Reading an antibody interface with a DUF2442 protein

The starting design is an antibody Fv, with heavy (HC) and light (LC) chains, set against a DUF2442 domain-containing protein from Geobacteraceae. All structures and binding effects here are computational predictions, with no experimental measurement behind them.

Target: MYWDVISATVTNHLEFSVTFADGLSGRVKLLPTHLHGVFAPLGDPDMFNRLQVSDGFVSWPGNIDLAPDAMYEAIRRDGEWLLD

Starting design: VH: QVQLQESGPELVKPGASVKISCKASGYTSTSYFMSWVKQSNGKSLEWIGIIYIDGDYINYNQKFKGKATLTVDQASSTAYMQLNSLTSEDSAVYYCVRIDIDYFYFDYWGQGTTLTVSS VL: DIVLTQSPSSIYASLGERVTLTCKASQDIGNQVNWFQQKPGKSPKTLIYRASNLADGVPSRFSGGGSGQDYSLTISSLEFEDIGIYYCLQTLTTPKTFGGGTRLEIK

Co-folded model of the target and the binder:
């Protein structure tokens, strides 16, 4: 799919840059209000820095992941995705 | 204003266990980690671990696994650390510390709990 | 484990003097550095987070800097209340680790 993530790189705590299969790129930032439930471990840099790309989406250990199609649309529209 | 109130000093015998409490008040945010730090000889500092305030994430320093157990009672905003099988090497001041979730830094420190293990 | 080496171990300085403390990490820690002050008989007080950001309520005479493996804390004009021990802390990796401290005294 054109919204498949092909690379992602941590740029700051709770922030990473991403590139999609069609060449679109942008910034993703997890806001503190997003860090609850399954996402709470990402508040620890030791966990957040284990960001990886698998099968067209970003993920972290413990089955923590983000939907690539939603990420693509936010970045296409706004140049970035701020997760609230 | 934010305050972390630890339980009072403890004098215990070798082999016993102790549970130190840390009650948080004055917070405007409900999303934070609580951390525990050991200070030996009034100088040497060691990180013990962190726990998220809802109890669903705990990360220990390997050196303290089996020695320390971190828990939390979210309803009372109280974090706990249990130390098991105490020896004289566990005699120290123990601090609880709030970790700011946005920038992940040690934000506010408790007053410290002095633990003395003597025979 | 990431080792933080603080230098000097002690500083004797005059009131009003500019003082710089250093913290060297055994590897790049990505600006995940805190600085805190501990006055005699007191609990620590955090001064700086993320290497260069001033914590709430900390006097503007304190500043932090550096990157990679090399970090510093500066007091632009030393005051009597600044006596104490200063520690750096890295929060990037588990276990989180502290420096050995720098003791600051006034001559």

Numbering is sequential along each chain, and residues without HC or LC belong to the target. The Fv sits over the stretch from P32 to M47. HC F33, I50, Y52, Y57 and F104 pack along it, while HC I101 and D102 reach L35 and P32. D44 takes hydrogen bonds from HC Y57 and N59 and a salt bridge from LC K96. D46 bonds to LC T94 and the backbone of LC L92. Each step mutates the template, the best design so far.

1. Problem: Is LC R50L with LC T94F an upgrade over the template? Solution: No, it is a large predicted downgrade. LC R50 only grazes N12, while LC T94 hydrogen-bonds to D46, which phenylalanine's side chain cannot do. The variant has no reliable pose, and this step cannot divide the blame.

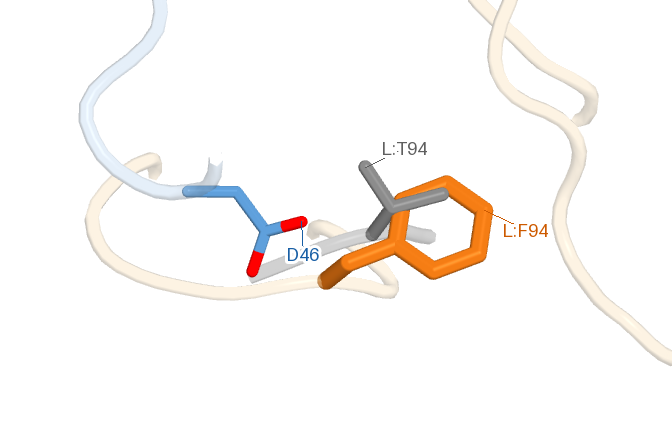
LC T94F beside D46, with the old side chain gray, the new one orange and target residues blue. Here and below, any dashes link polar atoms that lie close in one sampled model; a bond that most other predictions lack is treated as absent in the text.

2. Problem: Is the LC L92N variant a stronger binder? Solution: No, it is predicted to be equivalent. The asparagine hydrogen-bonds to N49 and LC Q32 gains packing on P45, but the backbone bond to D46 disappears. The changes plausibly cancel, and the template stays.

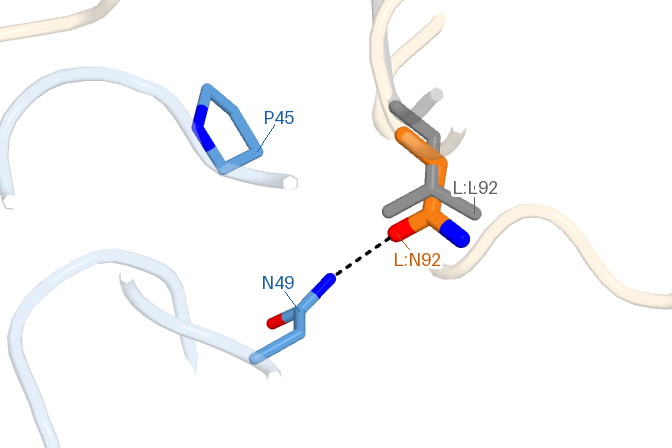
LC L92N with P45 and N49.

3. Problem: What does HC Y52W do to affinity? Solution: Nothing meaningful; predicted affinity holds steady. Tryptophan keeps the packing on A40 but loses tyrosine's hydrogen bond to the L35 backbone, suggesting that bond is dispensable. The tyrosine stays.

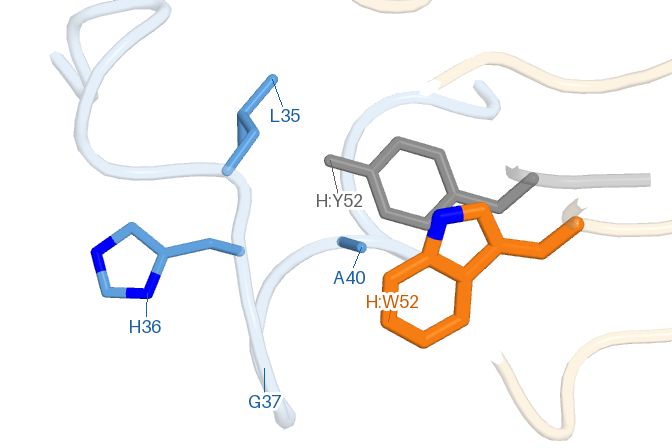
HC Y52W with L35, H36, G37 and A40.

4. Problem: Should we worry that HC I53P with LC T94N might harm binding? Solution: No, the pair is expected to enhance it and becomes the template. LC N94 keeps a hydrogen bond to D46 and adds a backbone bond and packing there. HC position 53 has no steady contact either way, though proline may stiffen its loop. HC F33 gains P41, while HC I50 and N59 release D44 and HC Y52 loses its L35 bond. The closer hold on D46 is a plausible cause, but neither mutation is tested alone.

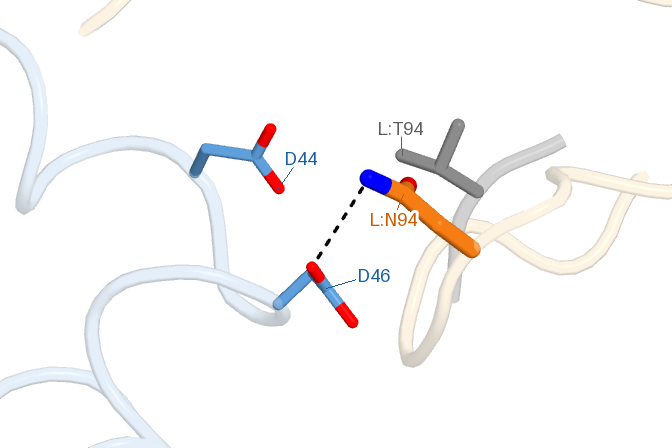
LC T94N with D44 and D46.

5. Problem: How would binding shift with LC N94F? Solution: It would likely weaken greatly, and no dependable pose emerges. A bulky nonpolar ring replaces an amide suited to the D46 carboxylate. Phenylalanine here is enough for a large predicted loss, so it may also explain step 1.

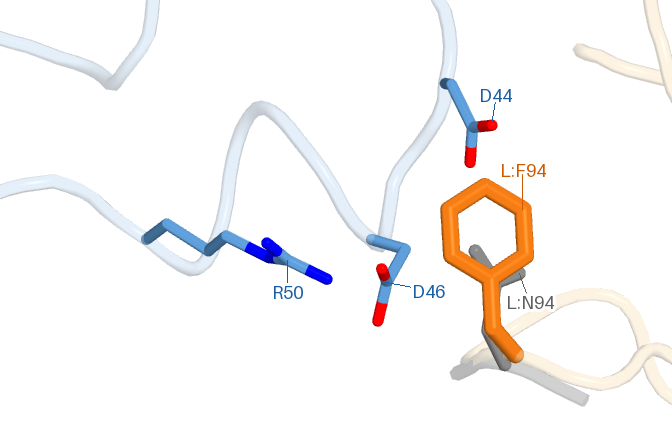
LC N94F with D44, D46 and the target's R50.

6. Problem: If the template acquires HC F33Y and LC N94S, which way does binding move? Solution: Probably nowhere. HC Y33 gives up packing on A40 and P41, keeps G43, and hydrogen-bonds to the backbone of A40, G43 and D44. LC S94 keeps both bonds to D46 but loses the packing. A small polar residue seems acceptable there, though the two effects could offset each other. Neither is kept.

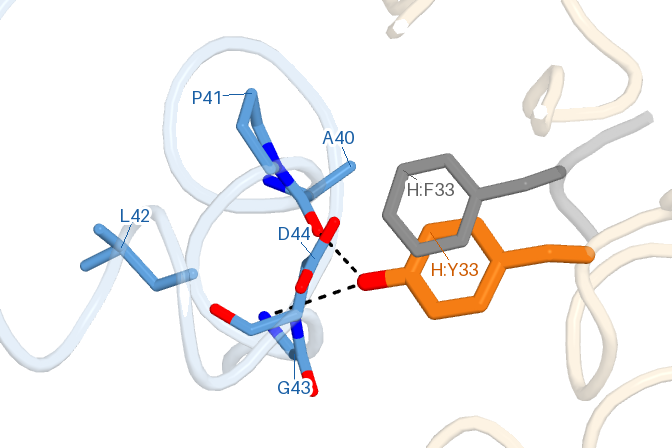
HC F33Y with A40, P41, G43 and D44.

7. Problem: Is LC T91F with LC L92F an upgrade? Solution: No, the prediction is a sideways move. LC F91 packs on P45, which threonine only brushes. LC F92 exchanges the backbone bond to D46 for packing and a backbone bond on N49. Several HC contacts also shift, with HC I101 moving from L35 to H13. The added aromatic surface brings no evident net gain, so the template stands.

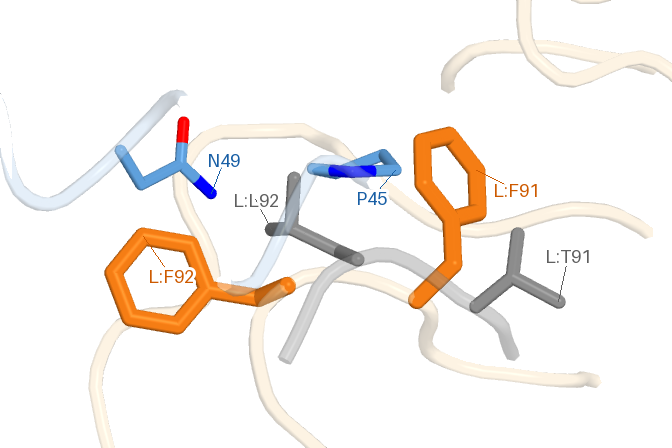
LC L92F and LC T91F with P45 and N49.

8. Problem: Is the variant with HC Y57R and LC N94K a stronger binder? Solution: No, it is predicted to be far weaker. HC R57 keeps P41 and bonds to the V38 backbone, but loses tyrosine's contacts with D44 and M47, although HC Y52 moves onto D44. LC K94 still packs on D46 but loses both hydrogen bonds and sits near the target's R50, a like charge. Either mutation could be responsible; nearby acids do not guarantee that a positive side chain fits.

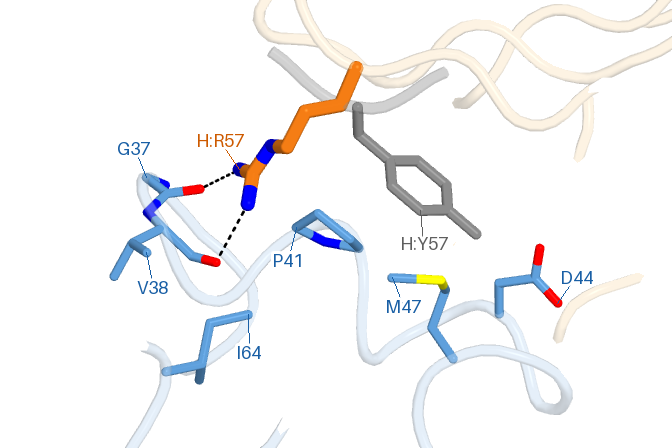
HC Y57R with V38, P41, D44 and M47.

9. Problem: What does LC L92N do to affinity on the present template? Solution: It raises predicted affinity and is carried forward. Unlike in step 2, the asparagine bonds to N49 while keeping the backbone bond to D46. HC Y57 gains A40, HC I101 trades L35 for a backbone bond to H13, and HC D102 forms a salt bridge with K29. LC N94 loses one D46 bond, and HC F33 leaves P41. The mutations from step 4 apparently change what this one can contribute.

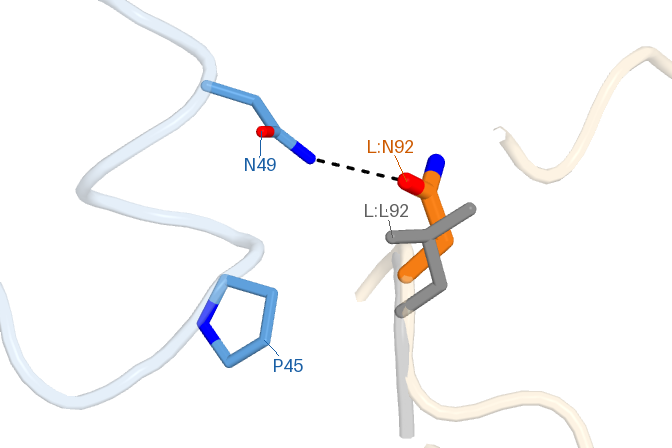
LC L92N with P45 and N49.

10. Problem: Is there reason to fear that LC N92Y harms binding? Solution: Yes, binding is predicted to worsen. Tyrosine packs on N49 and bonds to it through the backbone, but the asparagine's side-chain bond and the backbone pairing with D46 are gone. A new bond from LC T93 to D46 apparently cannot compensate.

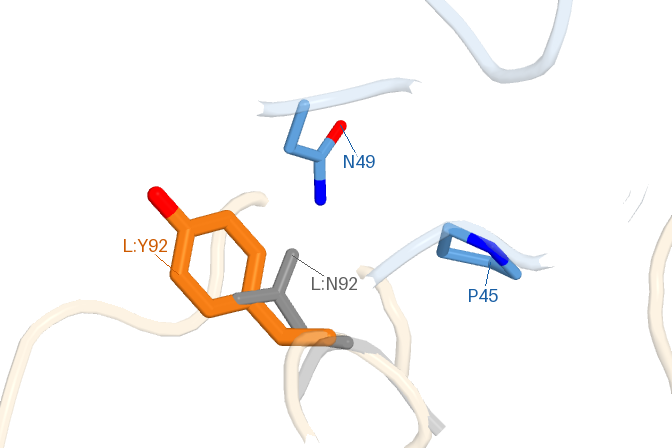
LC N92Y with P45 and N49.

11. Problem: How would binding shift with LC N92V and LC K96R? Solution: It would likely weaken. LC R96 preserves the salt bridge with D44, whereas LC V92 loses the bonds to D46 and N49 and merely grazes P45. The HC gains contacts on D44 and M47 but loses its H13 bond and K29 salt bridge. Valine is the likelier cause, though arginine is not cleared.

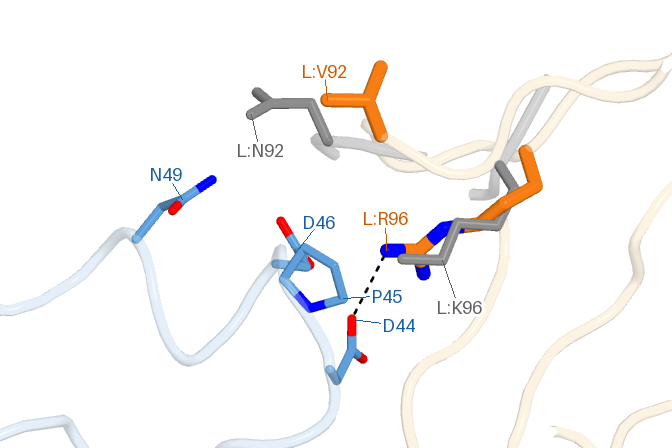
LC K96R and LC N92V with D44, P45, D46 and N49.

12. Problem: Suppose the template takes HC I50F; where does binding go? Solution: It most likely stays flat. The ring packs on D44, which isoleucine scarcely reaches, and HC Y52, HC N59 and LC N94 gain hydrogen bonds. However, HC Y57 releases D44 and HC I101 loses its H13 bond. This looks like an even exchange, and the isoleucine stays.

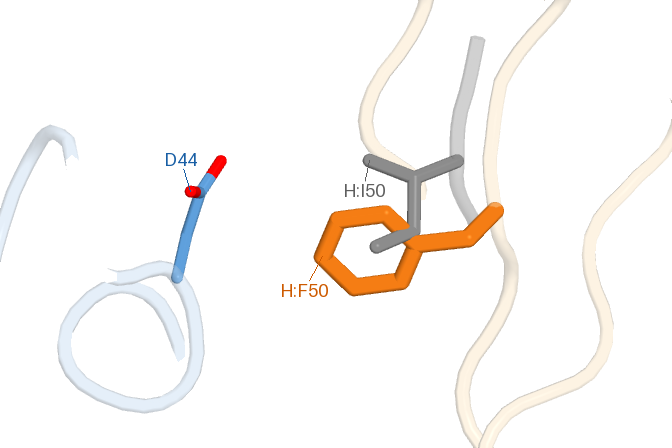
HC I50F beside D44.

13. Problem: Is HC I101V with HC F104I an upgrade? Solution: No, it is a large predicted downgrade. HC F104 spans H13, G43, D44 and P45, while isoleucine reaches only P45. HC V101 packs on L35 in place of the H13 backbone bond, and the K29 salt bridge is lost. Removing the broad ring probably matters most, but the mutations are not separated.

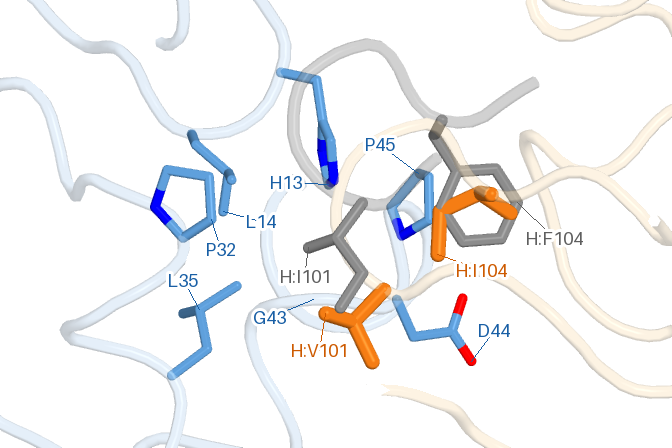
HC F104I and HC I101V with H13, L35, G43, D44 and P45.

14. Problem: Is the variant with HC D102E and LC T93S a stronger binder? Solution: No, it is computed to be equivalent. Glutamate keeps the K29 salt bridge and P32 packing, and LC position 93 hardly meets D46 with either residue. Both mutations conserve the chemistry, and neither is adopted.

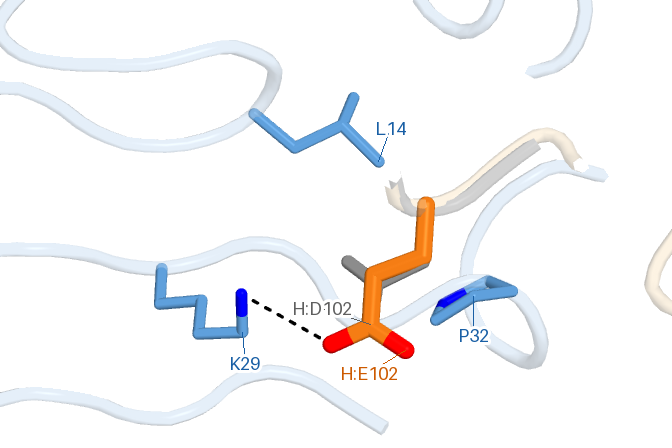
HC D102E with L14, K29 and P32.

15. Problem: What does HC D54N do to affinity? Solution: It raises predicted affinity and joins the template. The aspartate has no steady contact, the asparagine only brushes L35 and H36, and HC D56 gains packing on G37. Removing a charge may let the loop settle closer, but these light contacts do not fully explain the gain.

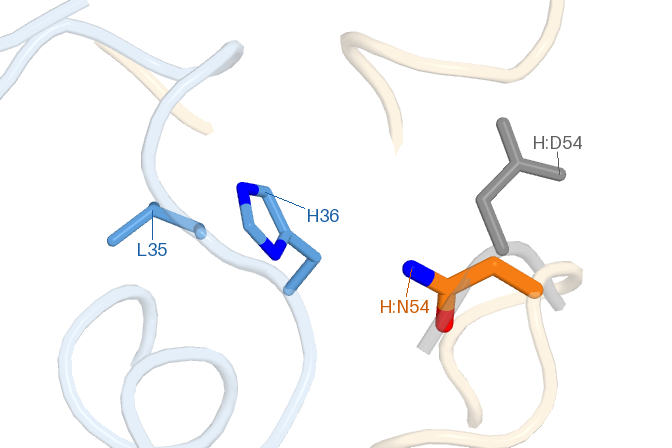
HC D54N with L35 and H36.

The best design overall carries HC I53P, HC D54N, LC L92N and LC T94N. It has a confidently modelled interface and is predicted to bind far better than the start.

Final design: VH: QVQLQESGPELVKPGASVKISCKASGYTSTSYFMSWVKQSNGKSLEWIGIIYPNGDYINYNQKFKGKATLTVDQASSTAYMQLNSLTSEDSAVYYCVRIDIDYFYFDYWGQGTTLTVSS VL: DIVLTQSPSSIYASLGERVTLTCKASQDIGNQVNWFQQKPGKSPKTLIYRASNLADGVPSRFSGGGSGQDYSLTISSLEFEDIGIYYCLQTNTNPKTFGGGTRLEIK

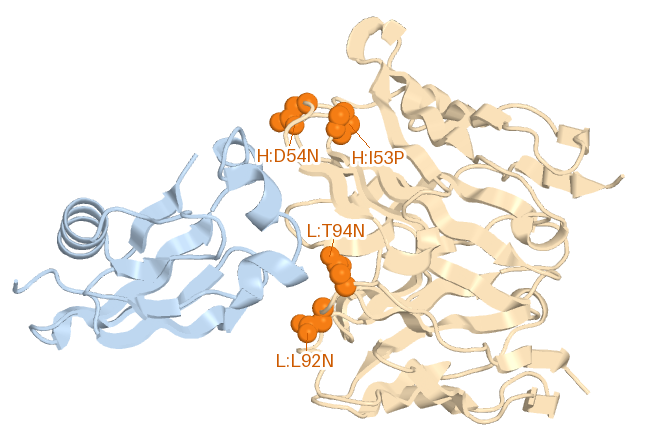
The final complex, with the target pale blue, the binder pale orange and side chains that differ from the start as orange spheres.

The predictions favor small polar side chains around D44, D46 and N49: asparagine at LC 94, where serine also seems tolerated, and asparagine at LC 92, whose benefit appears only alongside HC P53 and LC N94. The favored design pairs LC K96 with D44 and an acid at HC 102 with K29. It lays the aromatic HC F33, Y52, Y57 and F104 over L35 and the A40 to P45 stretch, and prefers neutral asparagine to aspartate at HC 54.

The predictions argue against phenylalanine at LC 94 and tyrosine in place of LC N92. They also disfavor three pairs whose members remain unseparated: HC R57 with LC K94, LC V92 with LC R96, and HC V101 with HC I104. Larger rings at HC 50 or HC 52 bring no predicted gain.